# Side-chain swaps in an antibody against a Turicibacter DUF2642 protein

Target, a DUF2642 domain-containing protein from Turicibacter: MTSLGEVQLEGYYDLFVYETLFSVIGATLKIQMSTGSIEGKLIGAKPDHVILESNGNTFFIRIKEIVWIMPVK

Starting Fv, with heavy chain (HC) and light chain (LC) each numbered sequentially: VH: QVQLVQSGAEVKETGESLNISCKVSGNSSNRYYVSWVRQMPGNGLEWMGRISPAFSVINYRPSFQGHVTISADKSTSTAYLQWRSLKASDTAMYYCARDGFILSPGGYLLITIDIWGQGTMVTVSS VL: EIVMTQSPLTLPVTPGAPASISCRSSQSLVNFDGSSLLDWYLQKPGQSPQLLIYLASTRASGVPDRFSGSGSGTDFTLKISRVEAEDVGVYYCMQTRDGYDFGQGTRLEIK

The predicted pose of the binder on its target:
């Protein structure tokens, strides 16, 4: 039986986005938000945000602010 | 429970094509990476690249790009390593491996190689 | 690519004695959260590699307590407190910060 029962259920559709990120950790992504887009390497993820490295900078991007994700490499 | 089962040993000649396979079974989802690692006779391990079968996202080590093709069939949970034209220097043991999920101390999801296939020995004679 | 350098390349050890294997990276392996992105693998004779340590110091499931990893940044150490016959094989460090790069391997032998 898994020990992660109730903690990951907030934002059910955001959990699907988080699960999709499992398959692209370490890949370069283009991430679209309502205010613009950013391209960088996905270097970490939590259920509520991702960590993107772009041009030597580290970005903490909330998953609920993501419109779409496109792997570019 | 998760197993990576590779296709059998191959004995080939220079110039022939080859496709070896790695079937992943027992994984709870189709969201994972499969890495390929080469071990030349008497030598250490060399990571060749990996593929995310769910999205066909491929990362090659630059020295292997153009020399091999990594692909996958999501419907059969099988990853492939392919040569168009084998060289004698391609003689090696080839492992597939799953890049599994781990948690950092801060609770971030990361990946690393955690489960290895049994290896496929490829022998190329000139 | 990150160059991973192991020492020694061959390590003869008396059964029951401690062993220590060094691994240095050409670049820092420190992640954004302070953890070090360094794994250790053992390849026993005739077998596939197996994960021993990840994140520099965390033992993988089923790995005996006599194995411990330490270090951060660019300098890492794998220690075996009491070497047993089943520990014979080649030990590899591997960086996970940018793709994967293995060290050359350290062959542990019983003398």
């Amino acid at each position: 039986m898994t020990s992660l029962g109730e903690v990951q259920l907030e934002g059910y559709y955001d959990l699907f986005v988080y699960e999709t990120l499992f398959s692209v950790i370490g890949a370069t992504l283009k991430i679209q938000m309502s205010t613009g887009s950013i391209e960088g390497k996905l270097i970490g993820a939590k259920p509520d945000h991702v960590i993107l490295e772009s041009n030597g900078n580290t970005f903490f991007i909330r998953i609920k602010e993501i419109v779409w994700i496109m792997p570019v490499k | 429970q998760v197993q990576l089962v590779q296709s059998g040993a191959e004995v080939k000649e220079t110039g022939e094509s080859l496709n070896i396979s790695c079937k992943v079974s027992g994984n709870s989802s189709n969201r994972y990476y499969v890495s390929w690692v080469r071990q030349m006779p008497g030598n250490g391990l060399e990571w060749m690249g990996r593929i995310s079968p769910a999205f066909s996202v491929i990362n090659y080590r630059p020295s292997f790009q153009g020399h091999v093709t990594i692909s996958a069939d999501k419907s059969t949970s099988t990853a492939y390593l392919q040569w168009r034209s084998l060289k004698a220097s391609d003689t090696a043991m080839y492992y597939c491996a799953r890049d599994g999920f781990i948690l950092s101390p801060g609770g971030y999801l990361l990946i690393t190689i955690d489960i290895w296939g049994q290896g496929t020995m490829v022998t190329v004679s000139s | 690519e990150i160059v991973m350098t192991q020492s020694p390349l061959t390590l003869p050890v008396t059964p029951g004695a401690p062993a220590s294997i060094s691994c240095r990276s050409s670049q820092s392996l420190v992640n954004f959260d302070g953890s070090s992105l360094l794994d250790w693998y053992l390849q026993k004779p005739g077998q596939s590699p197996q994960l021993l340590i990840y994140l520099a110091s965390t033992r993988a499931s089923g790995v005996p307590d006599r194995f411990s990893g330490s270090g951060s940044g660019t300098d890492f150490t794998l220690k075996i407190s009491r070497v047993e016959a089943e520990d014979v094989g080649v030990y590899y460090c591997m960086q996970t910060r940018d793709g994967y790069d293995f060290g050359q391997g350290t062959r542990l032998e019983i003398k």

All structures and outcomes here were computed rather than measured, so real binding may differ.

## Around the target's F22

Trial 1 made the swap HC R31->H in CDR-H1, and computed binding went up. The arginine had rested against F22 in a target helix. Histidine kept that contact and added a hydrogen bond to target S23, while HC Y108 gained contact with target G44. A compact ring with polar nitrogens probably suited these adjacent aromatic and hydroxyl side chains. This design became the parent.

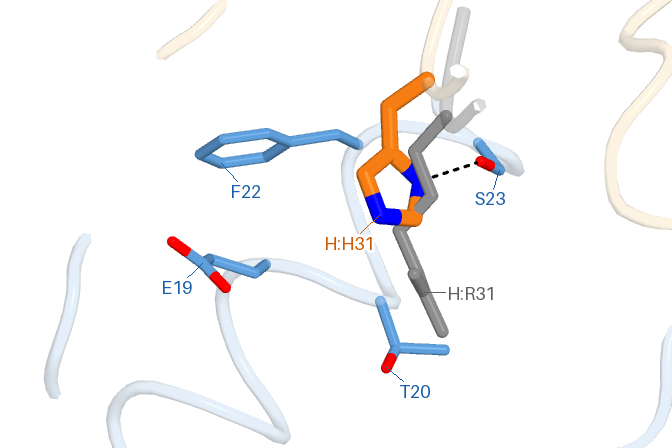
HC R31->H by target E19, T20, F22 and S23, with the old side chain gray, the new one orange and target residues blue. Throughout, dashed lines are the polar contacts of just the one model drawn; a bond that most other predictions lack is treated as absent in the text.

In trial 2, HC F101->H in CDR-H3 left computed binding about level. Phenylalanine had covered target F22 and I25, whereas the smaller, more polar histidine reached only F22. HC L109 gained packing with target A45, but HC Y33 lost its hydrogen bonds to the backbone of target F22 and V24, and HC Y108 left G44. The parent was retained.

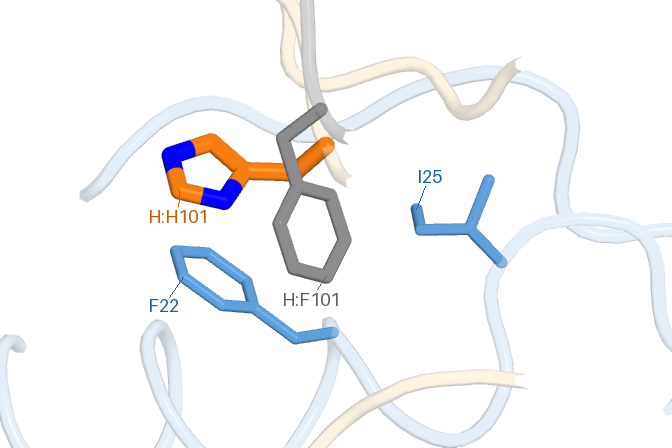
HC F101->H beside target F22 and I25.

## The H49 and I51 strand surface and its surroundings

Trial 3, HC H31->T/N59->H/Y108->Q, scored far below the parent. The model could not place the variant reliably, so its new contacts were unknown. The swaps removed the histidine at target F22 and S23, an asparagine that grazed target G26, and a tyrosine that lay across target G44, A45, K46, H49 and I51 and hydrogen-bonded to H49. Glutamine would cover that surface poorly, although no swap was isolated.

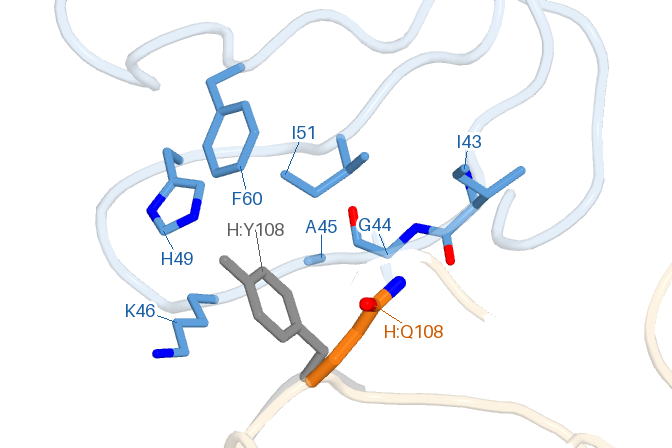
HC Y108->Q, laid onto the parent's pose, near target A45, K46, H49 and I51.

HC Y33->F/R50->H/Y108->L, in trial 4, was predicted to diminish binding sharply and gave no dependable pose. HC Y33 had hydrogen-bonded to the target backbone from F22 to I25, and HC R50 had lain at the edge of target I25 and G26. Neither phenylalanine nor leucine can supply the hydrogen bonds of a tyrosine hydroxyl, so losses at two sites may have combined.

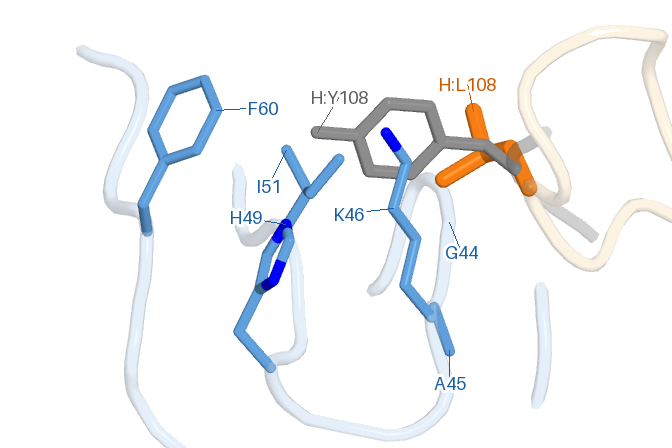
HC Y108->L near target A45, K46, H49 and I51.

Trial 5 tested HC Y108->F alone, and computed binding fell steeply, leaving the pose uncertain. Phenylalanine preserves the ring that had spanned target G44, A45, K46, H49 and I51 and lacks only the hydroxyl. The hydrogen bond to target H49 was therefore probably important, perhaps for holding the ring in place.

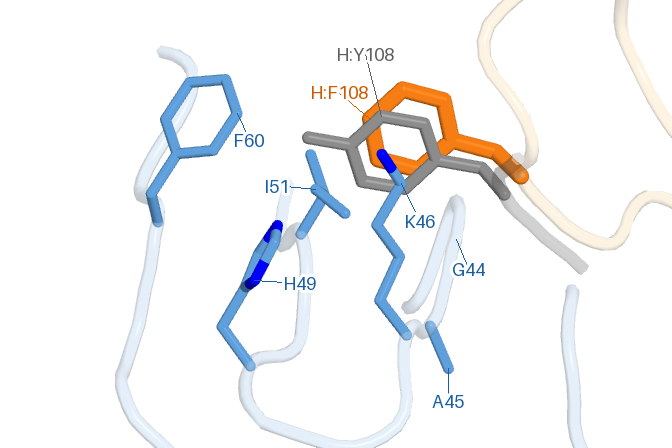
HC Y108->F near target G44, A45, K46, H49 and I51.

## Beside the target's I25 and G26

In trial 6, HC I111->L in CDR-H3 scored far below the parent, with no settled binding mode. The isoleucine had rested against I25 in a target loop. Leucine is the same size and similarly hydrophobic but branches farther from the backbone, which suggested that shape mattered here, for the contact itself or for the conformation of CDR-H3.

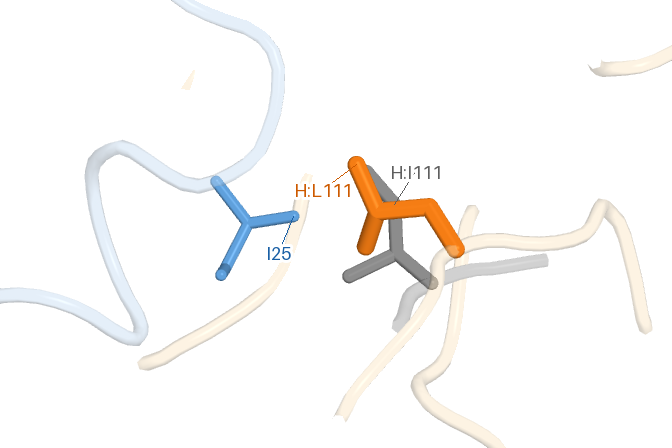
HC I111->L beside target I25.

Computed binding also dropped heavily in trial 7, with HC R50->Q in CDR-H2, and the complex could not be modelled with confidence. The arginine had only brushed target I25 and G26, so its contacts did not explain the loss. Its length or charge may have supported neighbouring binder loops in a way that neither glutamine nor the earlier histidine could.

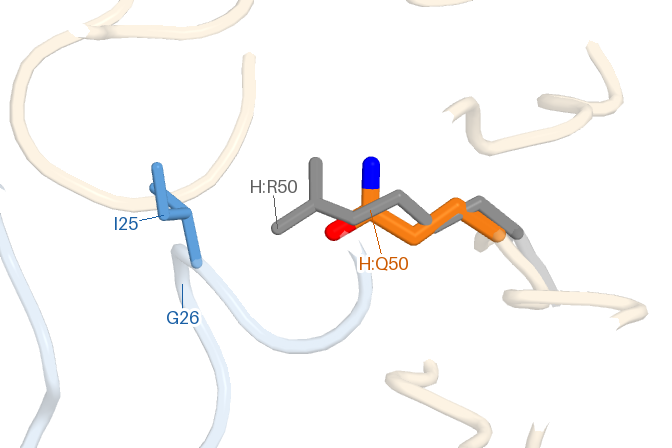
HC R50->Q near target I25 and G26.

Trial 8, HC I111->E, was predicted to diminish binding greatly and again yielded no trustworthy pose. It put a carboxylate where isoleucine had met hydrophobic target I25, and burying an unpaired charge is costly. Since leucine had also fared poorly, the position appeared to need isoleucine's shape as well as its nonpolar character.

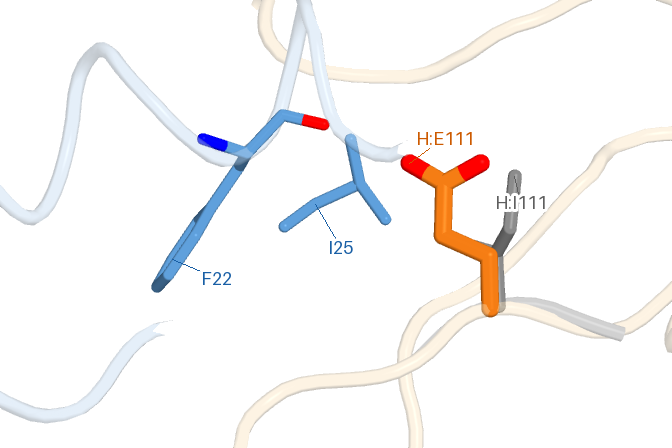
HC I111->E near target F22 and I25.

## CDR-H3 between the helix and the strand

Trial 9 combined HC F101->H/G106->S/L109->Y and was predicted to boost binding. HC H101 gave up the phenylalanine's contact with target I25 but stayed against F22 and hydrogen-bonded to its backbone. HC S106 preserved the glycine's backbone hydrogen bond to target K46. HC Y109 likewise left I25 while keeping the leucine's contact with F22 and its backbone pairing with target A45.

Elsewhere, HC R50 gained a hydrogen bond to the backbone of target G26, HC H31 settled against S23 and HC F55 reached V24. HC Y33 lost its hold on target F22 and S23. Because HC F101->H had been neutral alone, the gain seemed to need at least one of the other swaps. The triple variant became the parent.

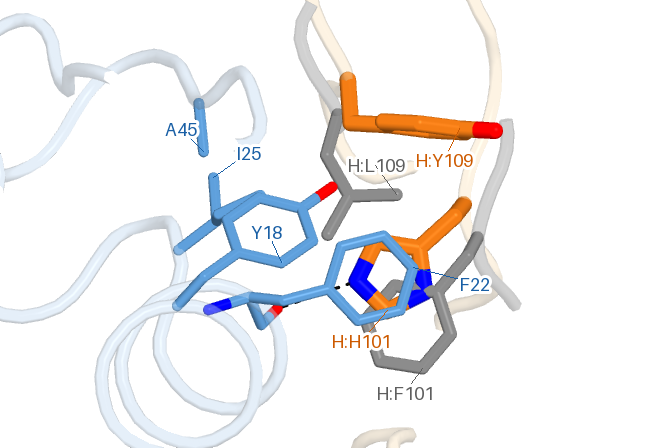
HC L109->Y and F101->H among target Y18, F22, I25 and A45.

With HC Y33->P/G107->F/Y108->F in trial 10, computed binding went far down and no reliable pose emerged. Proline removed the side chain bonded to the backbone of target V24 and I25, and a bulky ring replaced a glycine that skimmed target K46. The variant also lacked the HC Y108 hydroxyl, whose removal had been enough for a large drop in trial 5, so the cost of the other swaps was unclear.

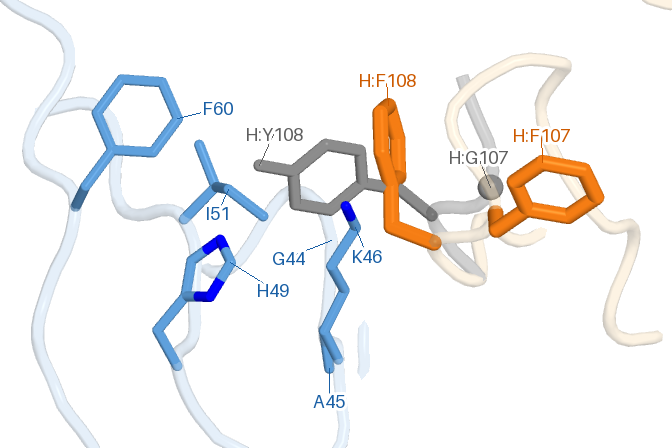
HC Y108->F and G107->F near target A45, K46, H49 and I51.

## The helix end and the adjoining surface

Trial 11, HC A54->L in CDR-H2, made no appreciable difference to computed binding. Alanine had no consistent target contact, and leucine only just reached target S23. The position seemed too peripheral for the added bulk to matter, and the parent was unchanged.

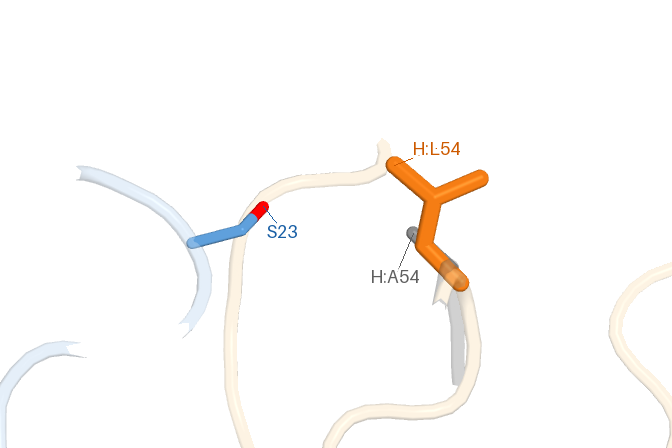
HC A54->L near target S23.

In trial 12, HC Y33->W/A54->L/V57->L scored above the parent and replaced it. The tyrosine had lain against target V24 and I25 and bonded to the backbone of both. Tryptophan kept the bond to I25 and extended over target G26 and A27. HC L57 met target V24 and P71 as valine had, HC L54 remained marginal, and HC F55 lost contact with target S23. A broader ring that could still donate a hydrogen bond was a plausible source of the gain, but it was not tested alone.

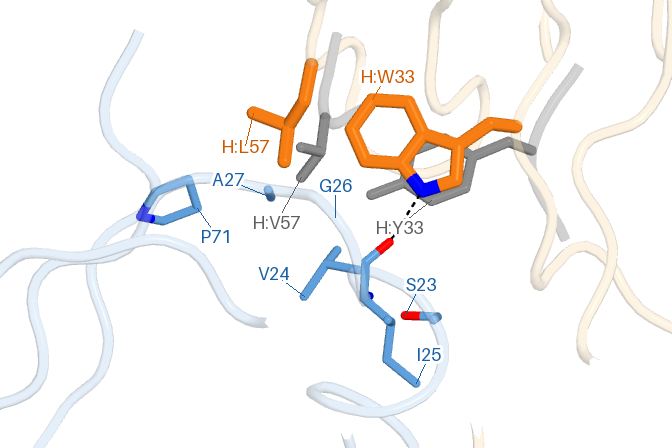
HC Y33->W and V57->L near target V24, I25, G26, A27 and P71.

Trial 13, HC Y109->L/L110->W/LC F32->Y, sent computed binding down sharply. HC L109 kept the contact with target F22 and the A45 backbone pairing, and added packing with I25 and A45. HC W110 pressed against target I25, G26 and I43, where leucine had made only glancing contacts. LC Y32 added target G44 to the phenylalanine's I43 and I51.

HC W33, S52 and F55 gained contacts with target S23 as HC H31 lost its packing there. Meanwhile, the hydrogen bonds from HC W33 and R50 to the backbone of target I25 and G26 disappeared. The bulky new tryptophan may have crowded them out, and the extra packing evidently did not compensate.

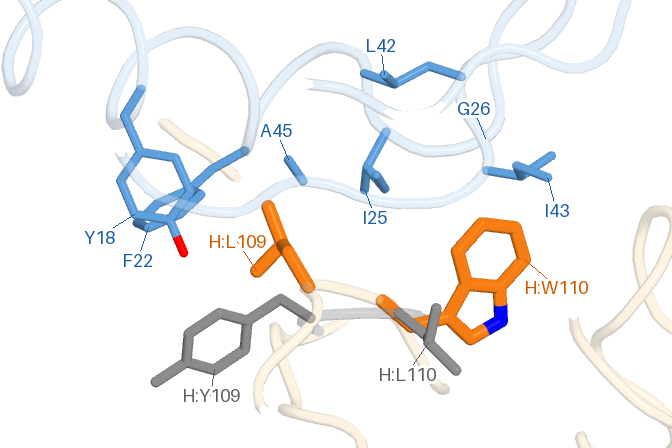
HC Y109->L and L110->W among target F22, I25, G26, I43 and A45.

Computed binding went up in trial 14 with HC P53->L in CDR-H2, and the swap was carried forward. Neither residue made a lasting contact with the target, so the contacts offered no explanation. Removing proline's backbone constraint may have let the loop sit more favorably.

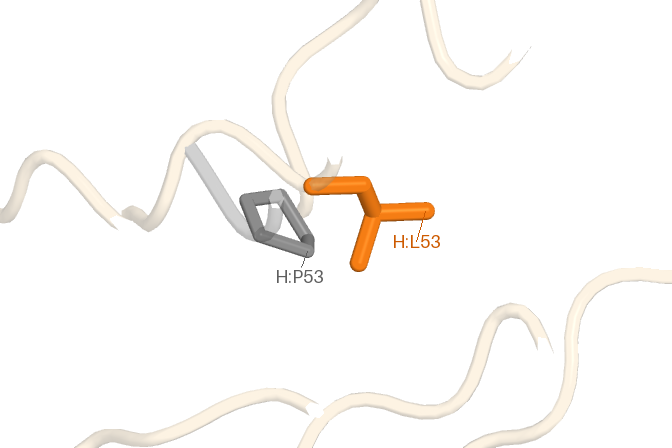
HC P53->L, with no target residue close enough to be drawn.

Trial 15, HC W33->R/L57->F/L110->Y, scored far below the new parent, and its placement on the target was unresolved. A flexible, charged side chain replaced the ring that had covered target V24 and A27 and bonded to the I25 backbone. Larger aromatics replaced the leucines at target V24 and P71 and at the fringe of I25, I43 and G44. Either lost packing or crowding could have been responsible.

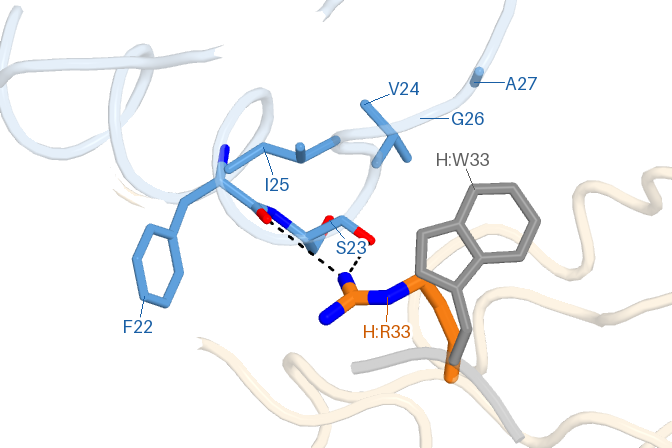
HC W33->R near target V24, I25, G26 and A27.

## The strand surface and the interface rim

HC L54->W/Y108->F/L110->N, in trial 16, was predicted to diminish binding severely. HC W54 and N110 stayed peripheral like the leucines before them, near target S23 and near I25 and I43 respectively, while LC F32 gained contact with target F60. HC F108 still met target K46 and I51 but lost A45 and H49, including the hydrogen bond. Although other swaps accompanied it, this supported the idea that the hydroxyl anchored the ring.

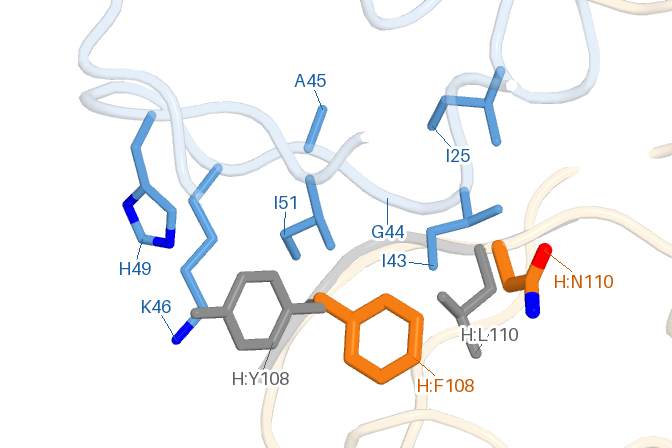
HC Y108->F and L110->N near target I25, I43, A45, K46, H49 and I51.

## What the target wants from a binder

The best design came from trial 14. It carried HC R31->H/Y33->W/P53->L/A54->L/V57->L/F101->H/G106->S/L109->Y and scored far above the start, with a confidently predicted interface.

Final sequence: VH: QVQLVQSGAEVKETGESLNISCKVSGNSSNHYWVSWVRQMPGNGLEWMGRISLLFSLINYRPSFQGHVTISADKSTSTAYLQWRSLKASDTAMYYCARDGHILSPSGYYLITIDIWGQGTMVTVSS VL: EIVMTQSPLTLPVTPGAPASISCRSSQSLVNFDGSSLLDWYLQKPGQSPQLLIYLASTRASGVPDRFSGSGSGTDFTLKISRVEAEDVGVYYCMQTRDGYDFGQGTRLEIK

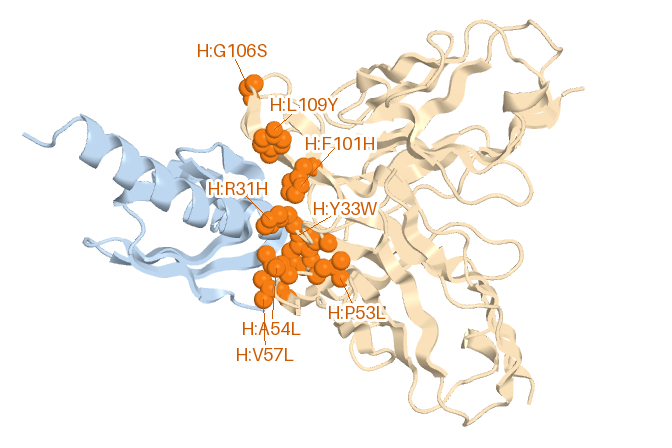
The final complex, with the target pale blue, the binder pale orange and side chains that differ from the start as orange spheres.

Along target F22 to A27, the predictions favored rings that combined packing with hydrogen bonding. HC H31, H101 and Y109 surrounded F22, while HC H101, W33 and R50 bonded to the backbone of F22, I25 and G26. Nonpolar side chains completed this patch: HC I111 at target I25, and HC F55 and L57 around T20, V24 and P71. Away from the contacts, leucine was preferred to proline at HC 53.

On the strands, the predictions favored tyrosine at HC 108, lying over target A45, K46 and I51 and bonded to H49, with the backbone of HC 106 and 109 meeting target K46 and A45. LC F32 covered target I43, I51 and T58. LC R97 and D98 formed salt bridges with target E53 and K41, although neither was varied.

The clearest changes to avoid were removing the HC Y108 hydroxyl and replacing HC I111 or R50, since even conservative swaps there sharply lowered computed binding. Large aromatics at HC 110 were also disfavored, though only in combinations, as was extra packing that came at the expense of hydrogen bonds to the target backbone.